The target is the toxin ParE1/3/4 from Falsiroseomonas, possibly a single domain of it: MLRLRFFPAAIADLVDTRAYVADHRPASAGPLVDRLIDRVRLLADHPDAGERLPRLGPGVRRLTEAPYVILYRTTAEEVQVLRILHGARRITRRALPPG

The starting binder is a nanobody, numbered sequentially along its chain rather than by an antibody scheme: QVQLVESGGGLVQAGDSLRLSCAASGLTLGAIFQGWFRQAPGREREFVASIDVRYGETYGTDSVKGRFAISRDNAKNTMYLQMNSLKPEDTAVYYCAALDYVGGGNLSLYWGQGTQVTVSS

A model of the two together, with the target as the first chain:
């Protein structure tokens, strides 16, 4: 299994998501974040589970946990979680963190 | 049980320095992220700085870049935020956070209770 690495942008996305959901359904915010993290955890064992997005760069994939999309990249050594975005948002190269 | 306890906050004047500490207990060697967030009154909690526990790489948000430095003492299981050239805009409750595999192997995001930093002009 590959190591998981969360980029700061992905952690910020989780925090923003929790805040948004807490404003609307406070009791749901924690469980949603837990589900997103659990979905990401499975990528260490199954790095090819997500849909390939080669237009965004080599190794870039997405995995859906509706209504959110987890953007990640695989390398030889790790699964890099790049972003966690609401599925209605358009995903472009500008959405990826540097590096 | 994971506990994160911030300390080192206080009232200082613009231009001063403070060093925040985040003492962690219950984290495992599988911890993959530690960082600082802050929340000013009436604003959303925002990212400040982070350290990749395994590789030691650090990141800081643009508004603190060059002024704040994050570091970690592995022997004490303590993360630090050195805050230099403080500005009134840095006034906030500062929270430490960690992403770790604890309690049955589930990856979870943990928070401290926060420490107040107040910077007067």
């Amino acid at each position: 299994m590959l190591r998981l690495r969360f980029f700061p942008a992905a952690i910020a996305d989780l925090v923003d998501t929790r805040a948004y959901v807490a404003d609307h359904r406070p009791a749901s915010a924690g469980p949603l974040v837990d589900r997103l993290i659990d979905r990401v955890r499975l990528l260490a064992d199954h790095p090819d589970a997500g849909e390939r997005l080669p237009r965004l760069g080599p190794g870039v994939r997405r995995l859906t946990e509706a209504p959110y999309v987890i953007l990640y990249r695989t390398t030889a050594e790790e699964v890099q979680v790049l972003r966690i975005l609401h599925g209605a948002r358009r995903i472009t190269r500008r959405a990826l963190p540097p590096g | 049980q994971v506990q994160l306890v911030e300390s080192g906050g206080g009232l200082v004047q613009a231009g001063d320095s403070l060093r925040l500490s985040c003492a962690a207990s219950g984290l495992t060697l599988g911890a993959i992220f530690q960082g600082w967030f802050r929340q000013a009154p009436g604003r959303e909690r925002e990212f400040v700085a982070s350290i990749d526990v395994r590789y030691g790489e650090t990141y800081g948000t643009d508004s603190v870049k060059g002024r704040f430095a994050i570091s970690r003492d592995n022997a004490k299981n303590t993360m630090y935020l050195q805050m230099n050239s403080l500005k009134p805009e840095d006034t906030a409750v500062y929270y430490c956070a960690a992403l770790d595999y604890v309690g049955g192997g589930n990856l979870s995001l943990y928070w401290g209770q926060g420490t107040q930093v107040t910077v007067s002009s």

The site joins a target strand, Arg3 to Phe6, and the loop residue Phe7 with helical surfaces running from Pro8 to Asp16 and from Asp34 to Arg41. The nanobody meets it with all three CDR loops and part of its framework. Every structure and outcome here is computed, and none is measured. Each variant is built on the best design so far, the incumbent.

We begin with F33I+R54Y+N106Q. The binder's Phe33, in CDR1, rests on the target's Ile11; Arg54, in CDR2, lies against the like-charged target Arg3; and Asn106, in CDR3, grazes target Arg41. This variant is predicted to be less able to bind. It yields no reliable pose, and the loss can't be assigned to any one change.

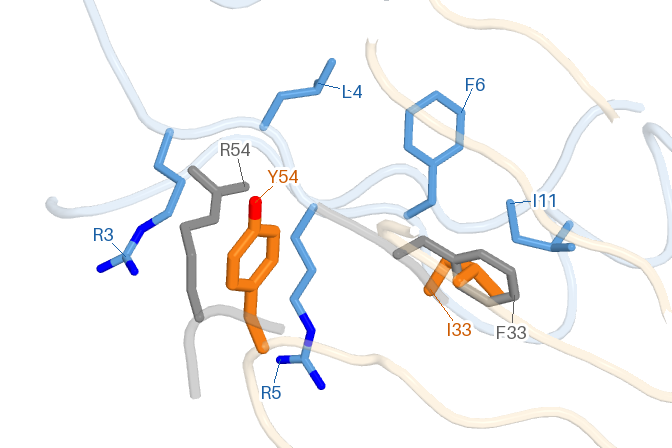
R54Y and F33I near target Arg3, Phe6 and Ile11, with old side chains in gray, new ones in orange and target residues in blue. The close-ups each come from a single predicted structure, whose polar contacts are dashed; the text goes by what most predictions agree on, which may be fewer bonds.

S50K replaces a CDR2 serine that just brushes the target's Pro8. The binder with S50K is expected to underperform the incumbent. No dependable pose emerges, perhaps because a long, charged lysine is hard to accommodate beside a nonpolar patch.

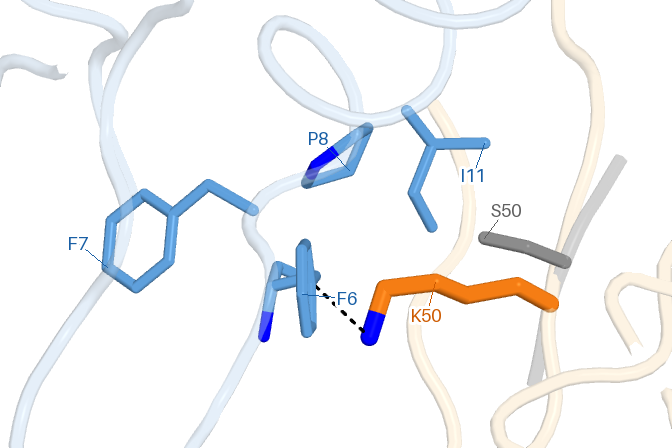
S50K beside target Phe6, Phe7, Pro8 and Ile11.

F33L alone swaps the ring resting on target Ile11 for a branched side chain. Against the incumbent, predicted binding is weaker. The placement is again uncertain. Leucine is hydrophobic too, so the ring's size or flat shape probably matters.

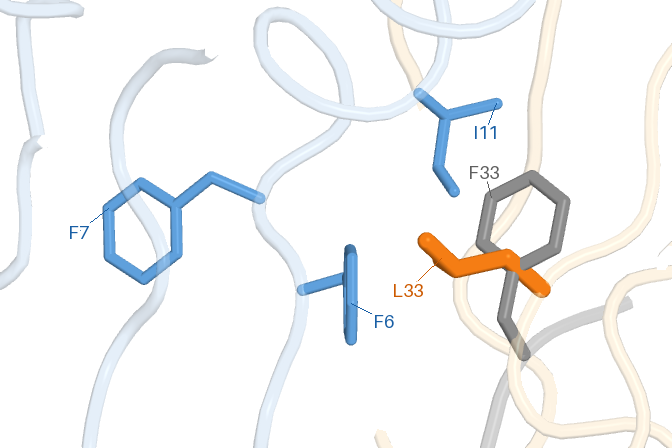
F33L with target Phe6, Phe7 and Ile11.

R54N+G105T+S108R changes the arginine beside target Arg3, along with two CDR3 residues: Gly105, which skims target Arg41, and Ser108, which skims target Ile37. Together they make for a better binder in the model and become the incumbent. Arg108 lies against the target's Asp34 and forms salt bridges with it and Asp38. Asn54 has no lasting contact, and Thr105 still only skims Arg41. Pairing opposite charges and removing a repulsion could both help, though neither is tested alone.

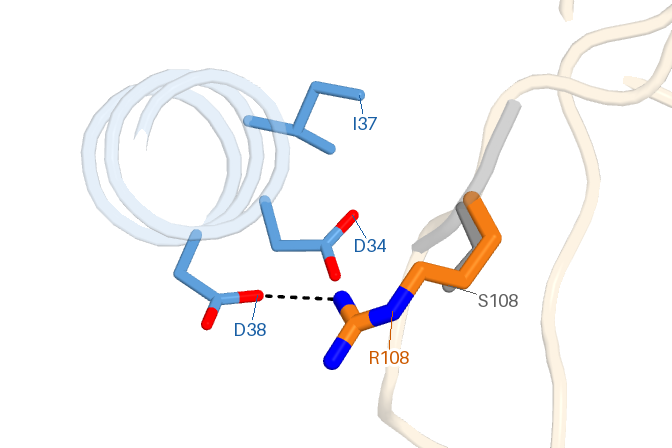
S108R with target Asp34, Ile37 and Asp38.

F33Y+N54Q adds a hydroxyl to the ring on target Ile11 and lengthens the unengaged Asn54. With these changes, the target should be held about equally tightly, so the incumbent stays. Tyr33 touches the target's Pro8 and Ile11, while Gln54 grazes its Arg3 and Leu4. Binder Leu109 gains hydrophobic contacts as Tyr101 loses target Arg41. Keeping a similar ring at 33 may be why the pair is tolerated.

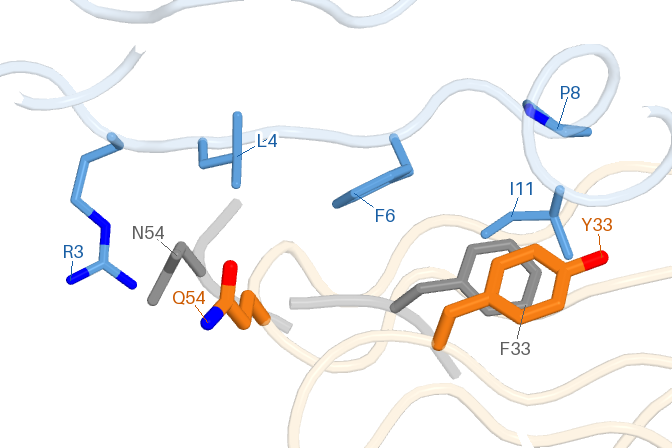
F33Y and N54Q near target Arg3, Leu4, Pro8 and Ile11.

Y101F+R108M takes the hydroxyl from the CDR3 tyrosine lying on target Arg41 and replaces the arginine paired with target Asp34 and Asp38. The variant is predicted to be far less able to bind, and has no trustworthy pose. Methionine cannot form salt bridges, a likely cost, but the missing hydroxyl may matter too.

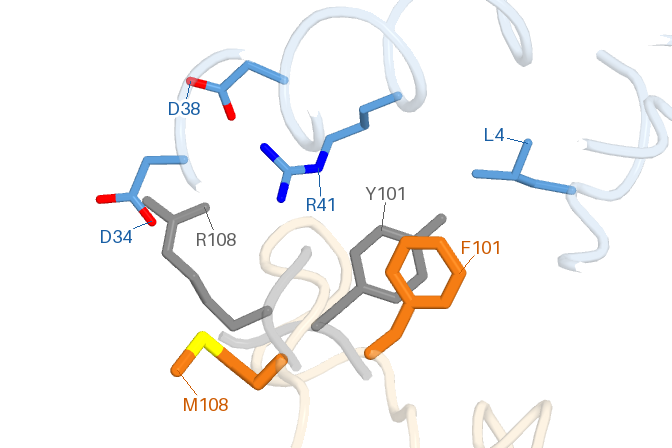
R108M and Y101F near target Asp34, Asp38 and Arg41.

Y101W+L107Y+L109I reworks CDR3, where Tyr101 lies on target Arg41, Leu107 sits against target Phe6 and Ile37, and Leu109 lightly touches target Ile11 and Ile37. This binder is expected to fall far short of the incumbent. It cannot be placed with confidence. Two enlarged side chains may crowd the interface, though that is only a guess.

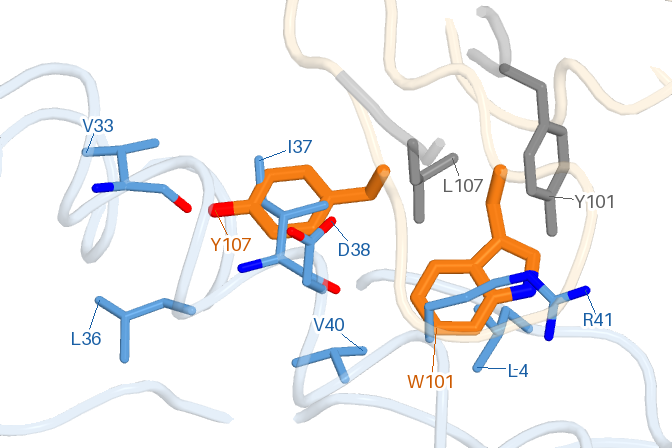
L107Y and Y101W, laid onto the earlier design's pose, near target Leu4, Ile37 and Arg41.

L29N makes a CDR1 leucine polar, at a position with no persistent target contact. Compared with the incumbent, computed binding is stronger, and the change is kept. Asn29 doesn't engage the target either, so contacts can't explain the gain.

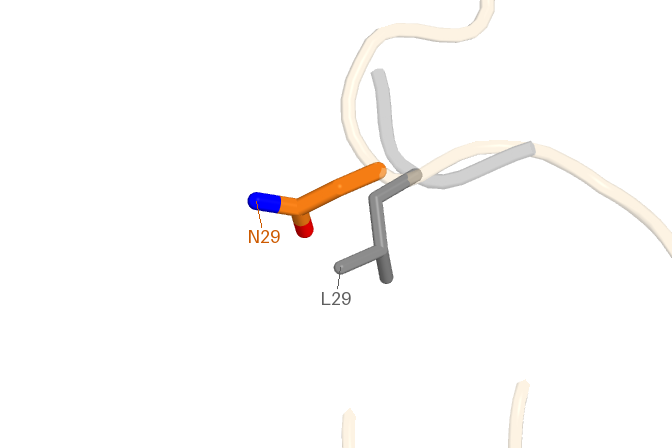
L29N, with no target residue close enough to draw.

D100G removes a CDR3 aspartate that likewise has no regular partner on the target. It makes for a better predicted binder and joins the incumbent. Gly100 gains no contact, and binder Tyr55 stops packing against target Glu78. Glycine might let the loop settle more comfortably, or shedding a charge might help; the contacts don't say.

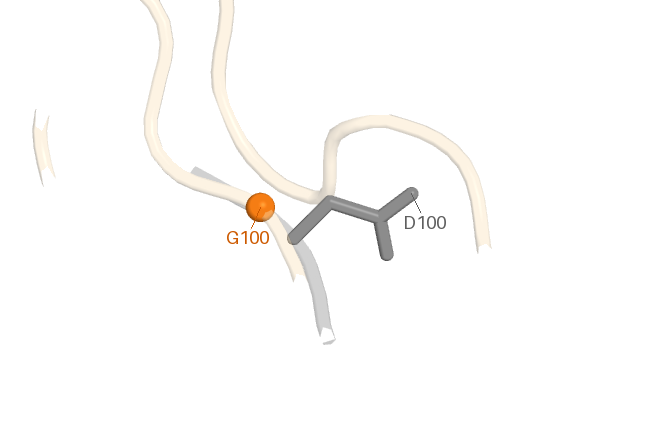
D100G, with no target residue near enough to show.

Y55S trims a CDR2 tyrosine that leans on the target's Arg3 and hydrogen-bonds to its Glu78. If it is adopted, the model has the target held about as tightly as before, and the incumbent stands. Ser55 keeps neither interaction, which suggests they contribute little overall.

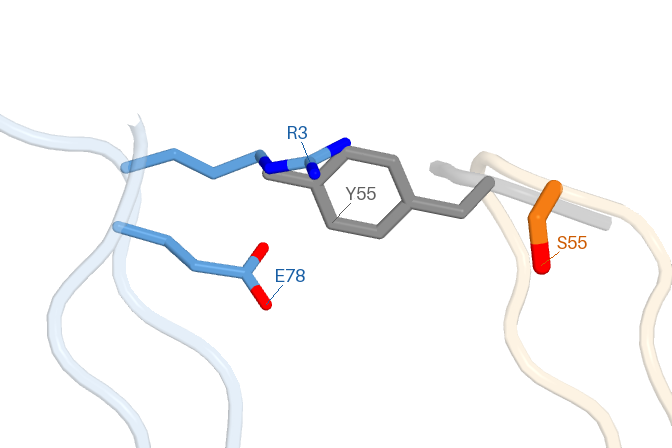
Y55S with target Arg3 and Glu78.

F33L returns on the current incumbent, where Phe33 touches both Pro8 and Ile11 of the target. The variant is predicted to leave the binder less able to bind. Leu33 keeps Ile11 but loses Pro8, and a new hydrogen bond from binder Tyr55 to target Arg3 doesn't make up the difference. Leucine seems to cover this patch less well than the ring.

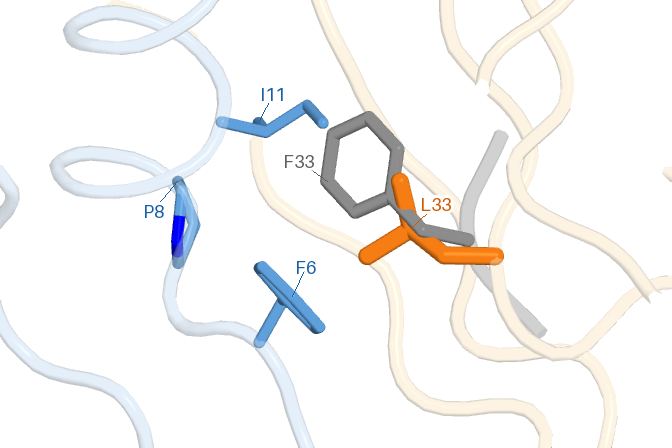
F33L with target Phe6, Pro8 and Ile11.

I32M+F33M puts methionines in place of Ile32, which brushes target Leu4 and Phe6, and the ring on target Pro8 and Ile11. This binder is expected to underperform the incumbent. Met32 settles on target Phe6, but Met33 only grazes it and gives up both of the ring's partners. Around target Arg41, binder Thr105 and Leu107 gain contact while Tyr101 loses it. The missing ring is a plausible cause, given F33L.

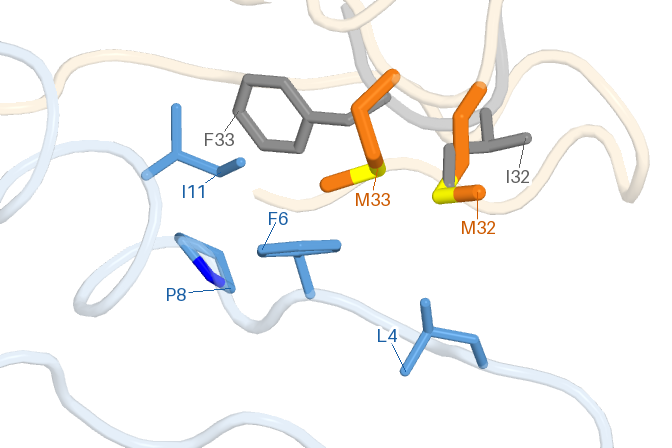
F33M and I32M near target Leu4, Phe6, Pro8 and Ile11.

Y55K+L107F replaces the tyrosine on target Arg3 and Glu78 and the leucine on target Phe6 and Ile37. Relative to the incumbent, modelled binding is weaker. Lys55 finds no stable partner. Phe107 extends its reach to the target's Leu4 and Arg41, and Arg41 gains a hydrogen bond from binder Asn106 but loses Tyr101. Lysine may be unwelcome near the target's arginines, or the larger ring may displace Tyr101.

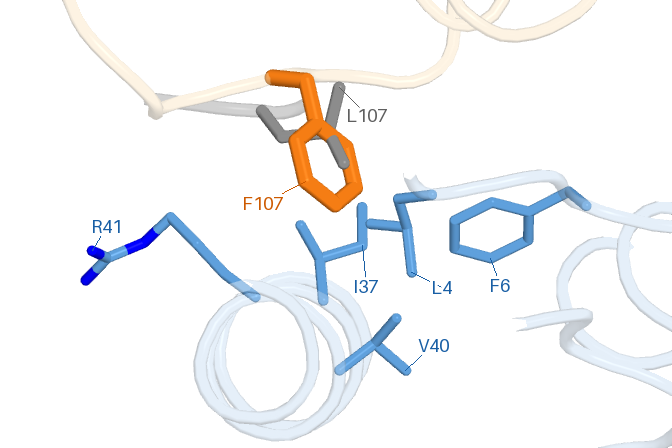
L107F among target Leu4, Phe6, Ile37 and Arg41.

I32V+L107M+L109F exchanges hydrophobic residues: Ile32 brushes target Leu4 and Phe6, Leu107 sits on target Phe6 and Ile37, and Leu109 rests on target Leu14. The result is an essentially unchanged binder in the prediction, and it is not kept. Val32 fits against Leu4 and Phe6, Met107 adds target Leu4 and Arg41, and Phe109 moves to target Ile11 and Val15, while binder Arg45 loses Val15. These positions appear to allow some nonpolar variety, although gains and losses could be cancelling.

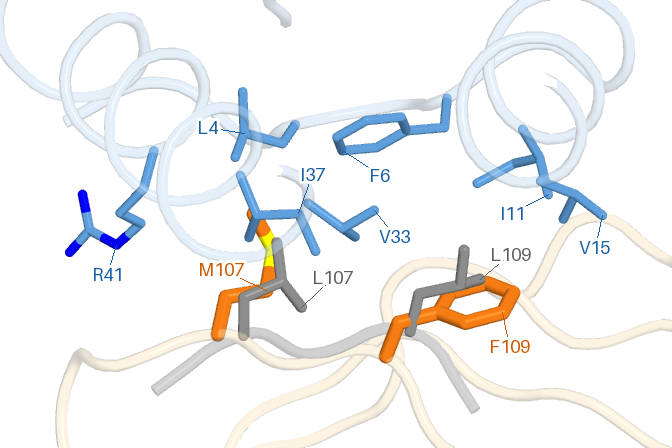
L107M and L109F near target Phe6, Ile11, Val15, Ile37 and Arg41.

F33W+R108S enlarges the ring on target Pro8 and Ile11 and reverts the arginine bridging target Asp34 and Asp38. With this pair, the target is expected to be held far more weakly. Trp33 retains only Ile11, and Ser108 merely skims target Ile37. Binder Thr105 and Leu107 pick up target Arg41, but framework contacts with target Ala12 and Val15 are lost. Losing the salt bridges probably hurts, though tryptophan may share the blame.

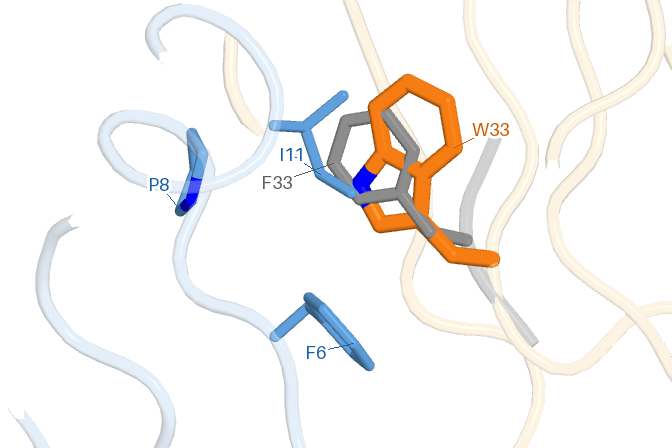
F33W with target Phe6, Pro8 and Ile11.

E57Y+L99S replaces a CDR2 glutamate salt-bridged to target Arg5 and a CDR3 leucine nestled against target Phe6 and Ile11. The variant is predicted to be much less able to bind, with no convincing pose. Giving up either a charge pair or hydrophobic cover could be responsible.

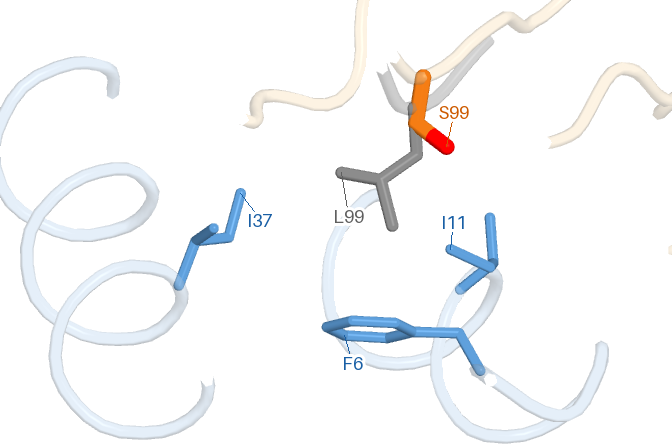
L99S, laid onto the earlier design's pose, with target Phe6, Ile11 and Ile37.

Y55S+N106T again trims the tyrosine on target Arg3 and Glu78, and also changes Asn106, which has no sustained contact. This binder is predicted to outbind the incumbent and replaces it. Ser55 now hydrogen-bonds to target Arg5, while Thr106 stays unengaged. The binder's Asp52, Tyr59 and Leu109 gain packing against target Arg5, Phe7 and Ile11, respectively. Since Y55S alone was neutral, the gain seems to need Thr106, by itself or together with the serine, perhaps through loop shape.

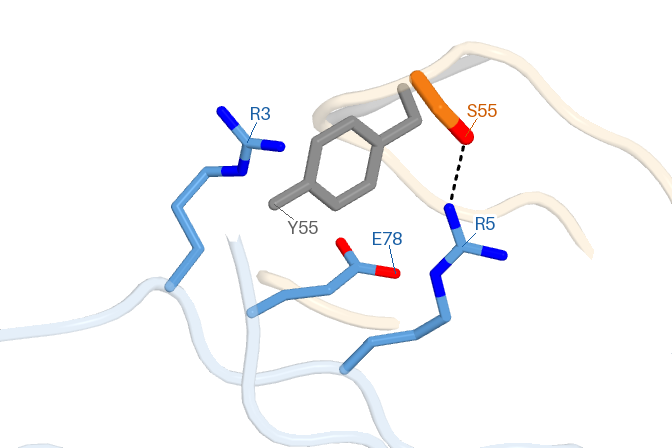
Y55S with target Arg3, Arg5 and Glu78.

S50W+Y59I alters CDR2, where Ser50 brushes target Pro8 and Tyr59 hydrogen-bonds to target Arg5 while covering Phe7 and Pro8. Set against the incumbent, computed binding is far weaker. Trp50 reaches target Pro8 and Ile11, but binder Phe33 shifts from Ile11 toward Arg5, and Ile59 keeps only Pro8. Tryptophan may be crowding out Phe33, and isoleucine cannot supply the tyrosine's hydrogen bond.

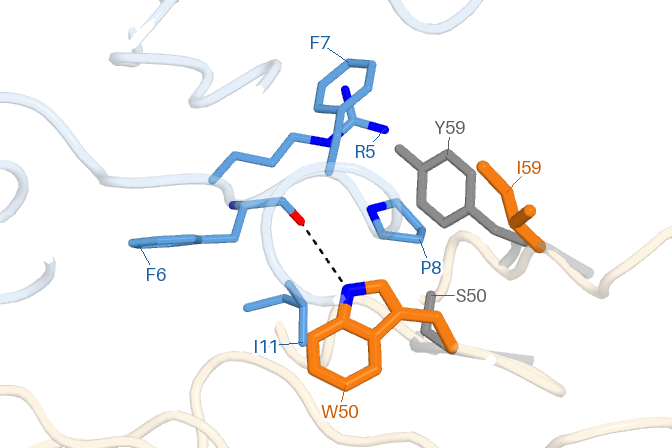
Y59I and S50W near target Arg5, Phe7, Pro8 and Ile11.

Y59L+Y101R+T105K changes that same tyrosine on target Arg5, Phe7 and Pro8, plus Tyr101, which lies on target Arg41, and Thr105, which skims it. The combination makes for a far worse binder in the model. Leu59 holds only Pro8, and Arg101 has no steady partner. Lys105 touches target Met1 and Arg41, with a backbone hydrogen bond to the latter. The lost tyrosine contacts and the added positive charge near Arg41 are both plausible causes.

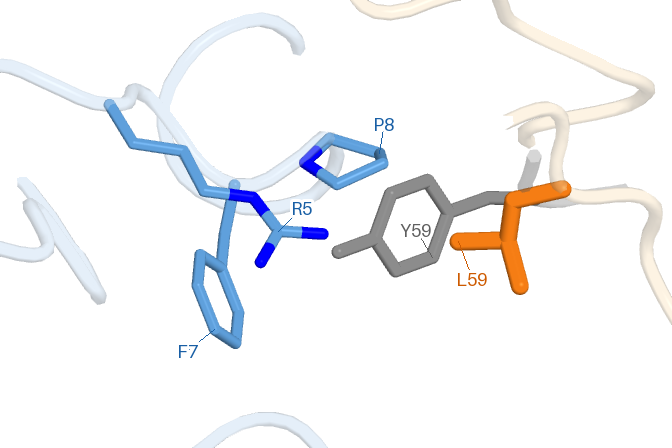
Y59L with target Arg5, Phe7 and Pro8.

The best design carries L29N+R54N+Y55S+D100G+G105T+N106T+S108R. It has a confidently modelled interface and is predicted to bind far better than the start: QVQLVESGGGLVQAGDSLRLSCAASGLTNGAIFQGWFRQAPGREREFVASIDVNSGETYGTDSVKGRFAISRDNAKNTMYLQMNSLKPEDTAVYYCAALGYVGGTTLRLYWGQGTQVTVSS

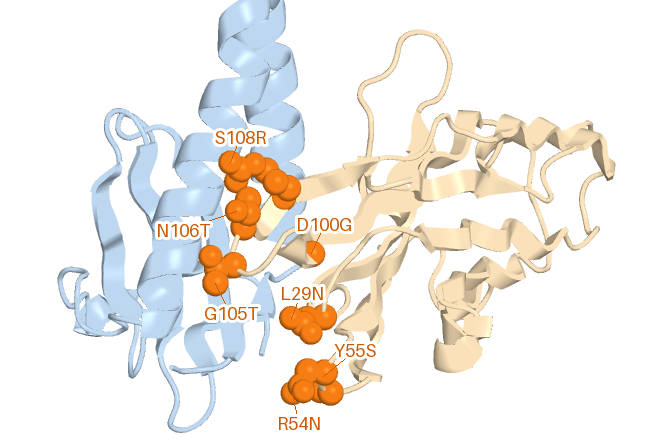
The final complex, with the target in pale blue, the binder in pale orange and side chains that differ from the start as orange spheres.

The predictions favor a hydrophobic center flanked by matched charges. In the center, the binder's Phe33 covers target Ile11, Leu99 and Leu107 cover target Phe6 and Ile37, and Ile32 and Leu109 add nonpolar support. Framework Phe37, Phe47 and Trp111, never varied here, extend that cover across target Pro8, Ala12 and Val15. Position 33 has the clearest preference: phenylalanine, or possibly tyrosine, over leucine.

On one flank, the predictions favor acids and hydrogen-bonding groups around target Arg5, supplied by binder Asp52, Glu57, Ser55 and Tyr59, with a neutral residue at 54 beside target Arg3. On the other, they favor Arg108 facing target Asp34 and Asp38, and Tyr101 on target Arg41. Most of this evidence comes from combined changes. Asn29 and Gly100 each help without a steady target contact.

The predictions argue against losing the ring at 33, the arginine at 108 or the tyrosines at 59 and 101. They also disfavor long or bulky side chains at 50 and, more tentatively, large rings at 107 and new positive charges near the target's arginines. Extra contacts alone are a poor guide, since several variants gain them without any predicted improvement.